The site on this HPt domain-containing protein from Exiguobacterium posed a problem of mixed chemistry. Aromatic and aliphatic side chains shared the surface with arginines and small polar residues, so a binder had to cover greasy patches without stranding polar groups.

Target sequence: MRMHTIEFSNDNEVVRVVIESANREQLDLMVDEQHATISVKAYLDFGEAFAKAFHSLKGTAGLRDVEGNHVLDVIFSHRGVSVRFYDSFPEKTLQTNQSYMTETMRQIGIWNRL

Starting minibinder, 75 residues: SLHIMQFSKDKYNSFLKKVEEVKKALSEEDRKSLEKVVEIVKADKDEDDDFEGENAFIDLSKEDGKFTLVILIKN

Folding the sequences together gives this model.
């Protein structure tokens, strides 16, 4: 059964964040077989920070679970984009760029706080 | 696919545009459920509802005058 997937990629690898369930309060994510529960608020804040950092090529979009643990960070700079995955084992960092993040941003599904 | 929207009634037209996009991916059953959501939003009702179909989960809530709509399509 296919859920919603957010892909972070470069020339060499793809890391998939799978959204397994979602409701008004929370989403259940999976990254490399590690599960995390995040609030809808945290997801929307992440999406807004991601879009802002994407367009300005600076700043960080961070995601924490409901217990306050880091899930991932996306760091935009003029030198490129660094994605750190805290829930994977071993922890890993993906070096990529804005061009690869275009599809990722669409997959995040930036749904406005209208 | 995943769609999360947070909005107040004064953004109804923007909400409708998003709804029309989402409907294309829904079954007949799930489209009917989403139409019920549209009616709740149009009337600005203080009503929380969720709908589970065979291939989508649709969850509508309202807090402090803002709707939160979550649609997860499980195909």
């Amino acid at each position: 059964m296919r859920m919603h997937t957010i892909e972070f990629s470069n020339d060499n690898e793809v890391v998939r964040v799978v959204i397994e369930s979602a409701n008004r309060e929370q989403l259940d994510l999976m990254v490399d077989e590690q599960h995390a529960t995040i609030s809808v608020k945290a997801y929307l804040d992440f999406g807004e920070a991601f879009a802002k950092a994407f367009h300005s090529l600076k700043g960080t979009a961070g995601l924490r679970d409901v217990e306050g643990n880091h899930v991932l960070d996306v760091i935009f700079s003029h030198r490129g984009v660094s994605v750190r995955f805290y829930d994977s084992f071993p922890e890993k960092t993906l070096q990529t760029n804005q061009s690869y993040m275009t599809e990722t941003m669409r997959q995040i599904g930036i749904w406005n706080r209208l | 696919s995943l769609h999360i929207m947070q909005f107040s009634k004064d953004k109804y037209n923007s909400f409708l545009k998003k709804v029309e996009e989402v409907k294309k991916a829904l079954s007949e059953e799930d489209r009917k459920s989403l139409e019920k959501v549209v009616e709740i939003v149009k009337a600005d009702k203080d009503e929380d509802d969720d709908f589970e179909g065979e291939n989508a989960f649709i969850d509508l809530s309202k807090e402090d005058g803002k709707f939160t709509l979550v649609i997860l399509i499980k195909n």

Every verdict on binding rested on a predicted structure, so structures and outcomes alike were computed, not measured. Each round mutated the running best binder, initially the starting design.

Round 1 changed aspartate 59 to proline in the binder's third strand. The aspartate lay against target Asn23 and held Arg24 through a salt bridge and a hydrogen bond to its backbone. The mutation was predicted to be strongly affinity-reducing, and no reliable pose emerged. Proline could make neither bond and may also have distorted the strand.

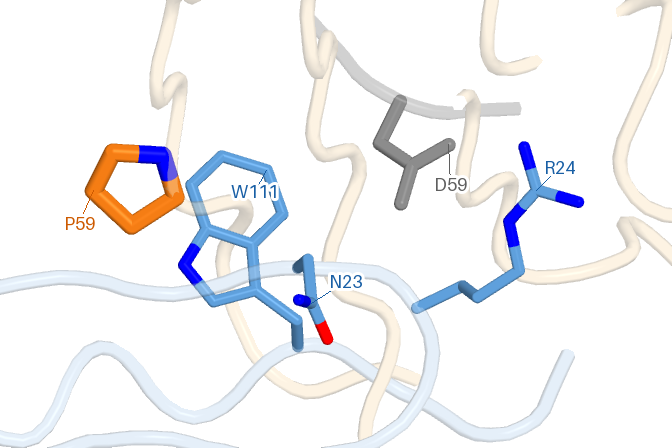
Aspartate 59 (gray) to proline (orange), overlaid on the earlier pose, with target Asn23, Arg24 and Trp111 (blue). Throughout, dashed lines are the polar contacts of just the one model drawn; the description keeps to bonds found in a majority of the models.

Round 2 combined serine 14 to tyrosine, phenylalanine 15 to tyrosine, valine 70 to leucine and asparagine 75 to glutamine. The first two, both helical, grazed target Leu114; the fourth-strand valine rested on target Ala22 and Asn23; and the terminal asparagine brushed target Arg2. Predicted binding trailed far behind that of the running best. The binder's placement was uncertain, and no single mutation could be blamed.

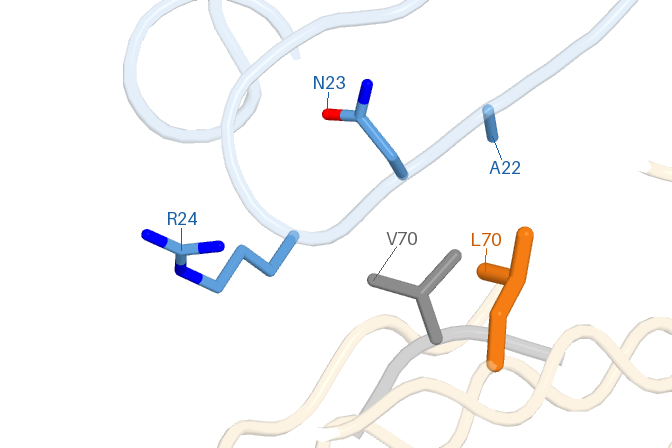
Valine 70 to leucine, with target Ala22, Asn23 and Arg24.

Round 3 changed glutamine 6 to isoleucine in the first strand. The glutamine touched target Leu44, hydrogen-bonded to Arg113 and paired backbones with Leu114. The complex was predicted to form far less readily, with no dependable geometry. This position may have needed a polar, flexible side chain.

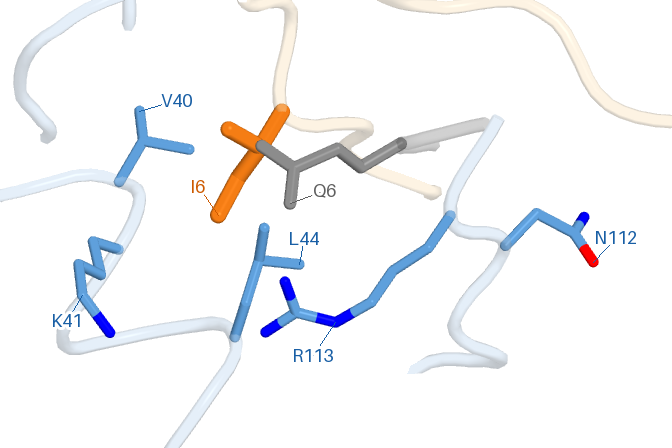
Glutamine 6 to isoleucine, with target Leu44, Asn112 and Arg113.

Round 4 changed histidine 3 to tyrosine, at a first-strand position lacking steady target contact. The computed classification was affinity-neutral. Tyrosine settled against target Trp111, but the added contact apparently offered no net benefit, and histidine stayed.

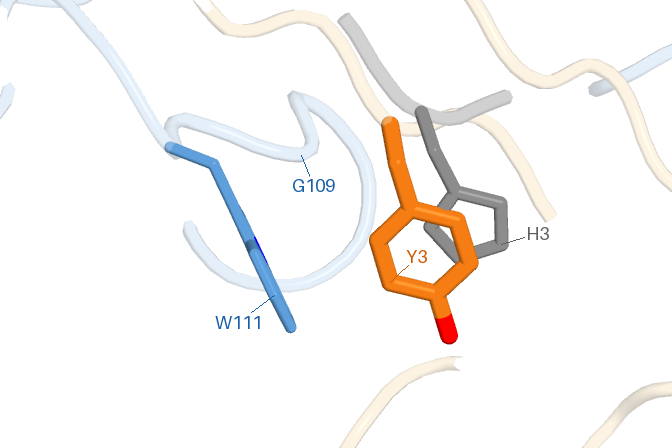
Histidine 3 to tyrosine, with target Gly109 and Trp111.

Round 5 changed threonine 68 to leucine, where the fourth strand skimmed target Arg24 and Val40. Modelled binding fell far short of the running best. No trustworthy pose resulted, and the threonine's faint contacts did not explain so large a loss.

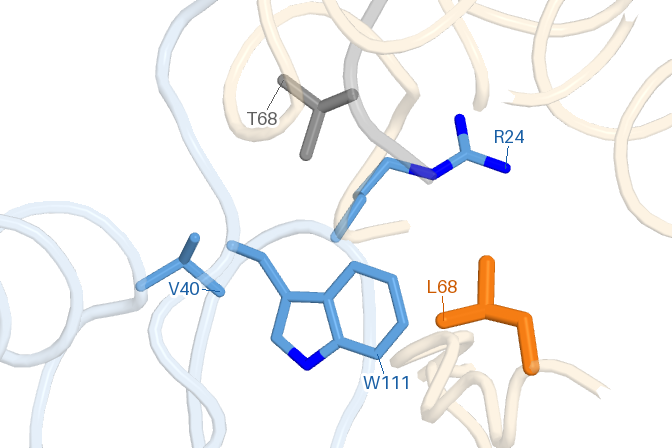
Threonine 68 to leucine, overlaid on the earlier pose, with target Arg24 and Val40.

Round 6 changed glutamine 6 to tryptophan, beside target Leu44, Arg113 and Leu114. The complex was expected to form much less readily, and its arrangement was unresolved. Like isoleucine, tryptophan perhaps fitted poorly in a space suited to a slender amide.

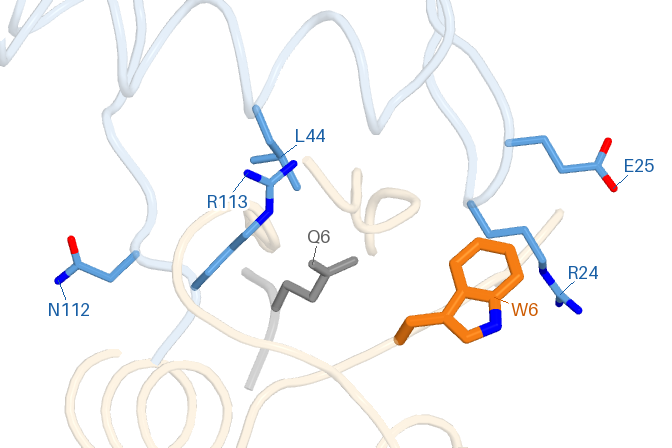
Glutamine 6 to tryptophan, overlaid on the earlier pose, with target Leu44 and Arg113.

Round 7 changed aspartate 59 to glutamate, lengthening a salt-bridge partner of target Arg24 by one carbon. The prediction classed it as affinity-reducing and left the pose in doubt. The loss was milder than with proline, but charge alone seemed insufficient: aspartate's shorter reach probably suited the bond to the target backbone.

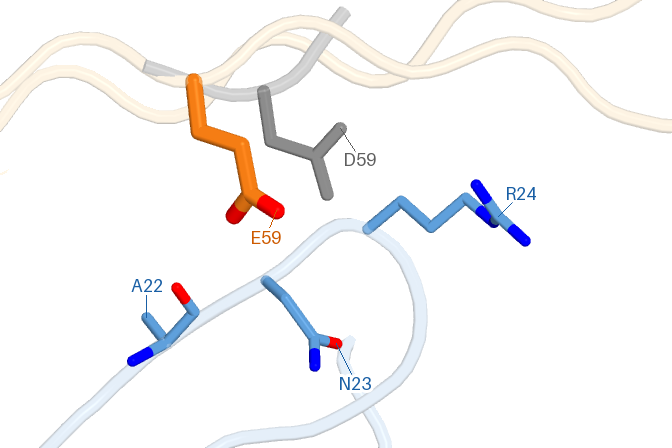
Aspartate 59 to glutamate, with target Ala22, Asn23 and Arg24.

Round 8 changed aspartate 50 to lysine, where the second strand just reached target Arg24. Predicted binding resembled that of the running best, which was retained. Lysine put a like charge near that arginine, and binder Gln6 lost its hydrogen bond to target Arg113. Neither seemed to matter much.

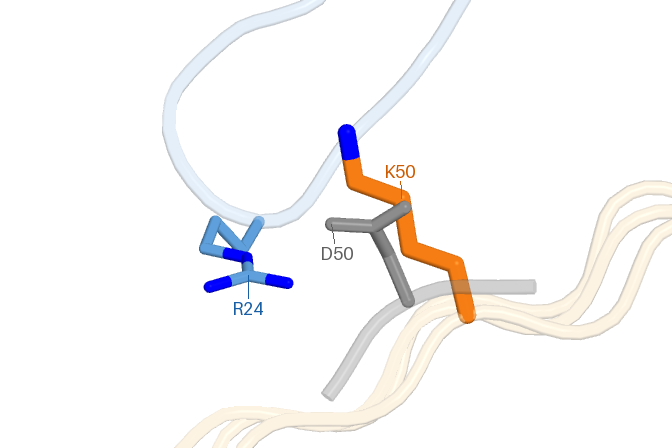
Aspartate 50 to lysine, with target Arg24.

Round 9 changed leucine 72 to isoleucine, where the fourth strand leaned on target Ser21. The modelled complex formed less readily and had no clear arrangement. Because the two side chains are isomers, the loss suggested a preference for leucine's shape.

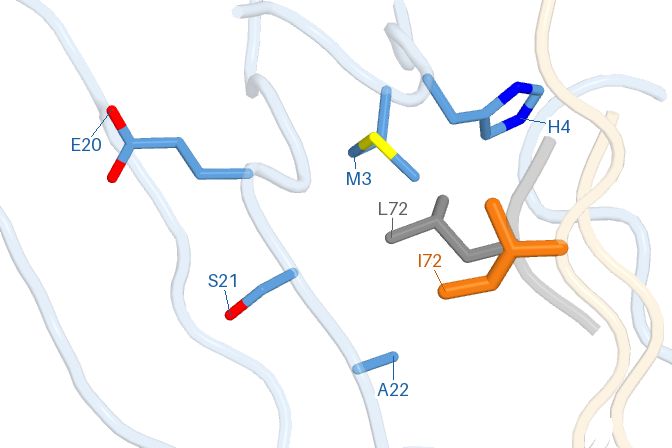
Leucine 72 to isoleucine, with target Glu20, Ser21 and Ala22.

Round 10 combined isoleucine 4 to tyrosine, aspartate 59 to glutamate, leucine 72 to asparagine and lysine 74 to glutamine. The first-strand isoleucine nestled against target Leu27, Tyr43 and Leu44. The aspartate held target Arg24, the leucine met Ser21, and the loop lysine grazed Met1 and Arg2. The set was predicted to be sharply affinity-reducing, without a credible pose. Glutamate had already hurt alone; crowding at position 4 or lost packing at 72 may have added to it.

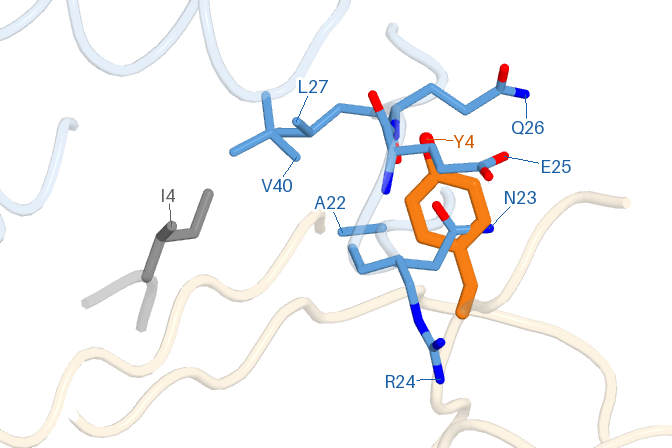
Isoleucine 4 to tyrosine, overlaid on the earlier pose, with target Leu27 and Val40.

Round 11 changed valine 70 to aspartate, over target Ala22 and Asn23. Computed binding lagged far behind that of the running best, and the binder could not be placed reliably. Burying a carboxylate against alanine would probably cost hydration with little in return.

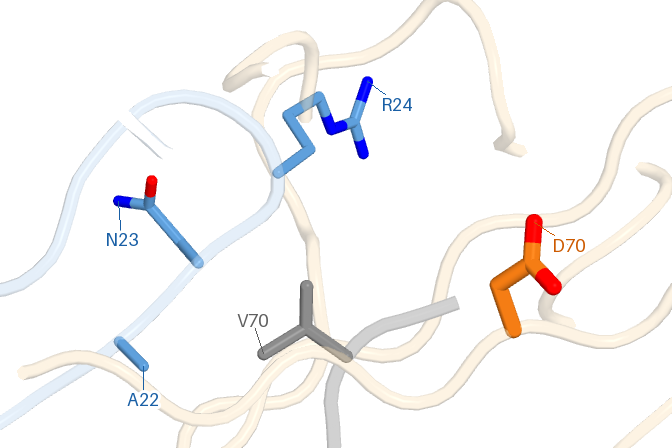
Valine 70 to aspartate, overlaid on the earlier pose, with target Ala22, Asn23 and Arg24.

Round 12 changed threonine 68 to glutamate, at the edge of target Arg24 and Val40. The complex was predicted to form far less readily, leaving its contacts uncertain. With both leucine and glutamate disfavored, threonine's small size or strand-favoring branched shape seemed important.

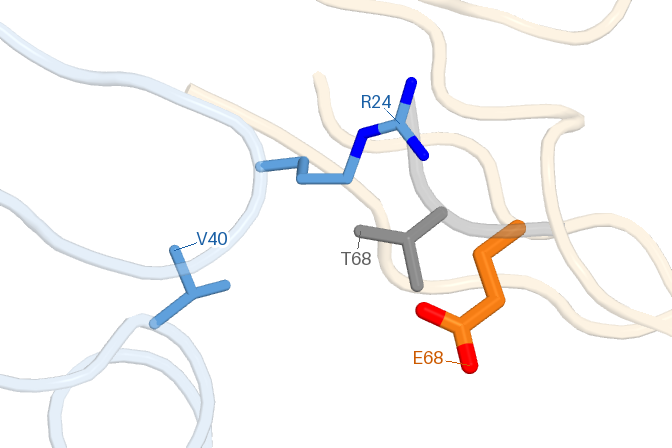
Threonine 68 to glutamate, with target Arg24 and Val40.

Round 13 changed isoleucine 4 to threonine, against target Leu27, Tyr43 and Leu44. The mutation was computed to be strongly affinity-reducing and gave no settled pose. Threonine kept the branching but was probably too small and polar for this hydrophobic patch.

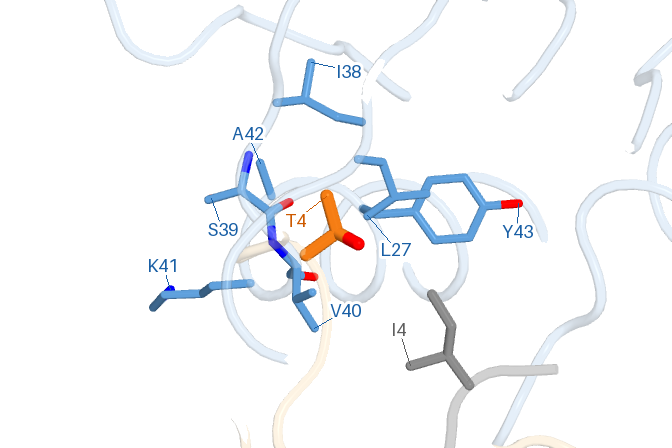
Isoleucine 4 to threonine, overlaid on the earlier pose, with target Leu27, Val40 and Tyr43.

Round 14 changed lysine 18 to methionine, where the binder's helix met target Trp111. Predicted binding far surpassed that of the running best, and the mutation was carried forward. Methionine kept the contact, while binder His3 gained a hydrogen bond to Trp111 and binder Ile4 paired backbones with target Gly109 and Trp111. The bond from binder Gln6 to target Arg113 disappeared. An uncharged neighbor probably suited the indole better, helping this target loop settle along the first strand.

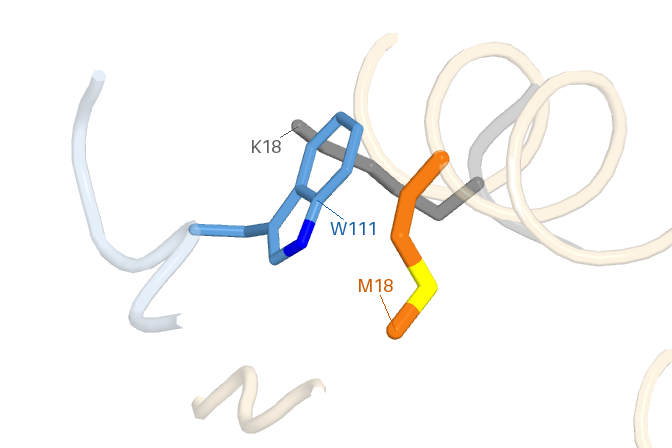
Lysine 18 to methionine, with target Trp111.

Round 15 combined serine 1 to methionine, methionine 5 to lysine, glutamine 6 to isoleucine and valine 70 to phenylalanine. In the first strand, the serine brushed target His4, the methionine lay on Trp111, and the glutamine touched Leu44 and made a backbone hydrogen bond with Asn112. The valine covered target Ala22 and Asn23. The complex was expected to form much less readily, and no pose was convincing. Isoleucine 6, already harmful alone, might have sufficed, though charge beside the indole or bulk at 70 could have contributed.

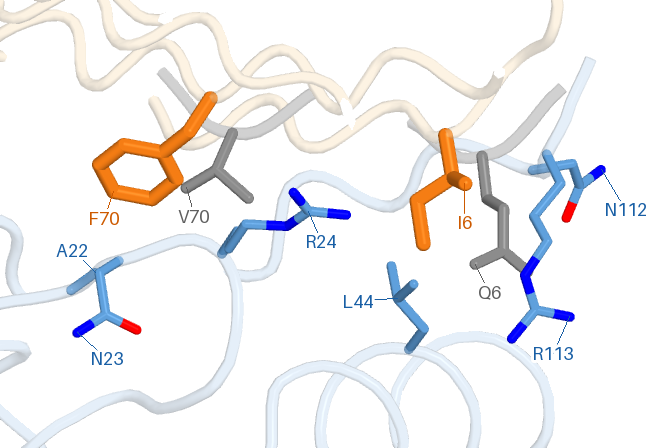
Valine 70 to phenylalanine and glutamine 6 to isoleucine, with target Ala22, Asn23, Leu44 and Asn112.

Round 16 changed serine 61 to glycine, where the third strand pressed on target Arg24. The mutation was predicted to be affinity-enhancing and was kept. Glycine scarcely reached the arginine, but binder Thr68 now lay against it, and binder Ser14 met target Leu114. Binder Ile4 and Phe57 lost contact with target Leu44 and Ala22, respectively. Removing the side chain may have let the sheet resettle around Arg24.

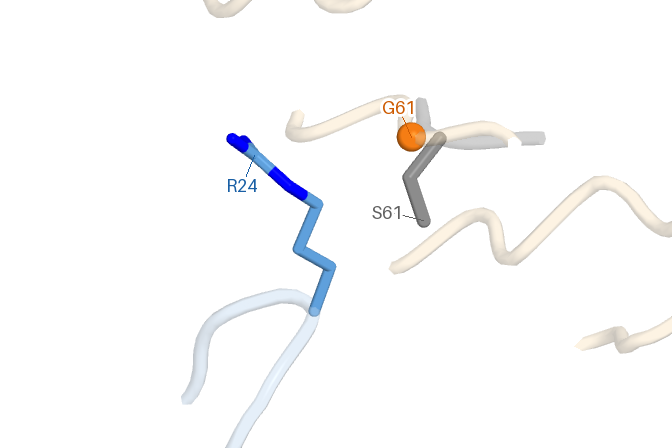
Serine 61 to glycine, with target Arg24.

Round 17 changed phenylalanine 57 to threonine, replacing a third-strand ring that covered target Asn23. Modelled binding trailed that of the running best. Threonine only grazed target Ala22, and binder Ser14 left target Leu114. Binder Asn75 gained a backbone hydrogen bond with target Arg2, apparently too little to offset the lost packing.

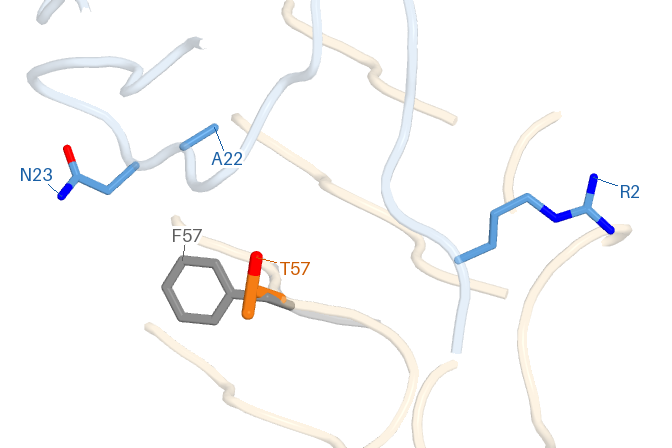
Phenylalanine 57 to threonine, with target Arg2, Ala22 and Asn23.

Round 18 combined aspartate 49 to valine, aspartate 50 to threonine, phenylalanine 57 to threonine and leucine 60 to methionine. The second-strand aspartates had no steady target contact, the phenylalanine covered target Asn23, and the third-strand leucine brushed target Arg24. The complex was predicted to form more readily, and all four were kept. Binder Val49 and Thr50 skimmed target Arg24, while binder Met60 made a backbone hydrogen bond with it and Val70 packed against it. Binder Leu72 gained target Ala22, and the contact changes of round 17 recurred. Since Thr57 had hurt alone, the benefit presumably depended on its companions, perhaps because valine and threonine favor strands more than aspartate does.

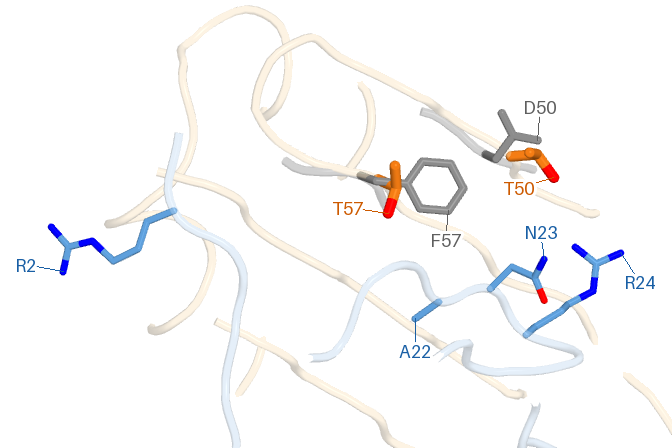
Phenylalanine 57 to threonine and aspartate 50 to threonine, with target Ala22, Asn23 and Arg24.

That variant was the overall best, with predicted binding far better than the start's. It carried Met18, Val49, Thr50, Thr57, Met60 and Gly61.

Final sequence: SLHIMQFSKDKYNSFLKMVEEVKKALSEEDRKSLEKVVEIVKADKDEDVTFEGENATIDMGKEDGKFTLVILIKN

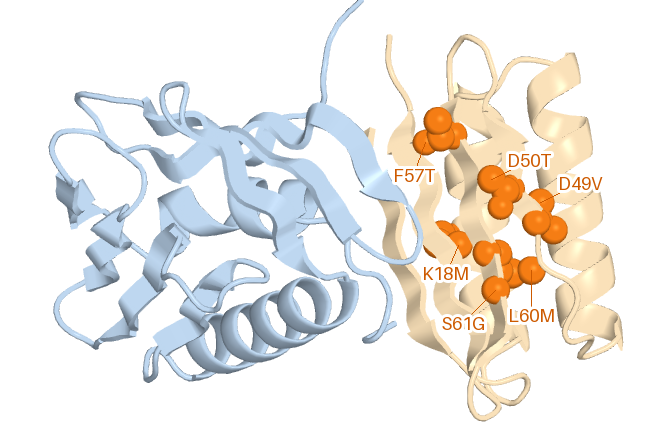
The final complex, with the target pale blue, the binder pale orange and side chains differing from the start as orange spheres.

The predictions favored a binder whose first strand paired with the target's Gly109 and Trp111 backbone, placed hydrophobic Leu2 and Ile4 against target Tyr43, and kept a slender, polar Gln6 beside target Leu44. Target Trp111 was best served by methionine at binder position 18, alongside His3, Met5 and Glu21. Around target Arg24, the preferred binder offered acidic Asp48, the short carboxylate of Asp59, room at Gly61 and a compact Thr68, while aliphatic Val70 and Leu72 covered the adjoining target strand.

The predictions argued against a small polar residue at binder position 4, large hydrophobes at 6, lysine at 18, proline or a longer acid at 59, longer side chains at 68, an acid at 70 and altered branching at 72. They favored giving up the ring at 57 only together with other changes in the sheet.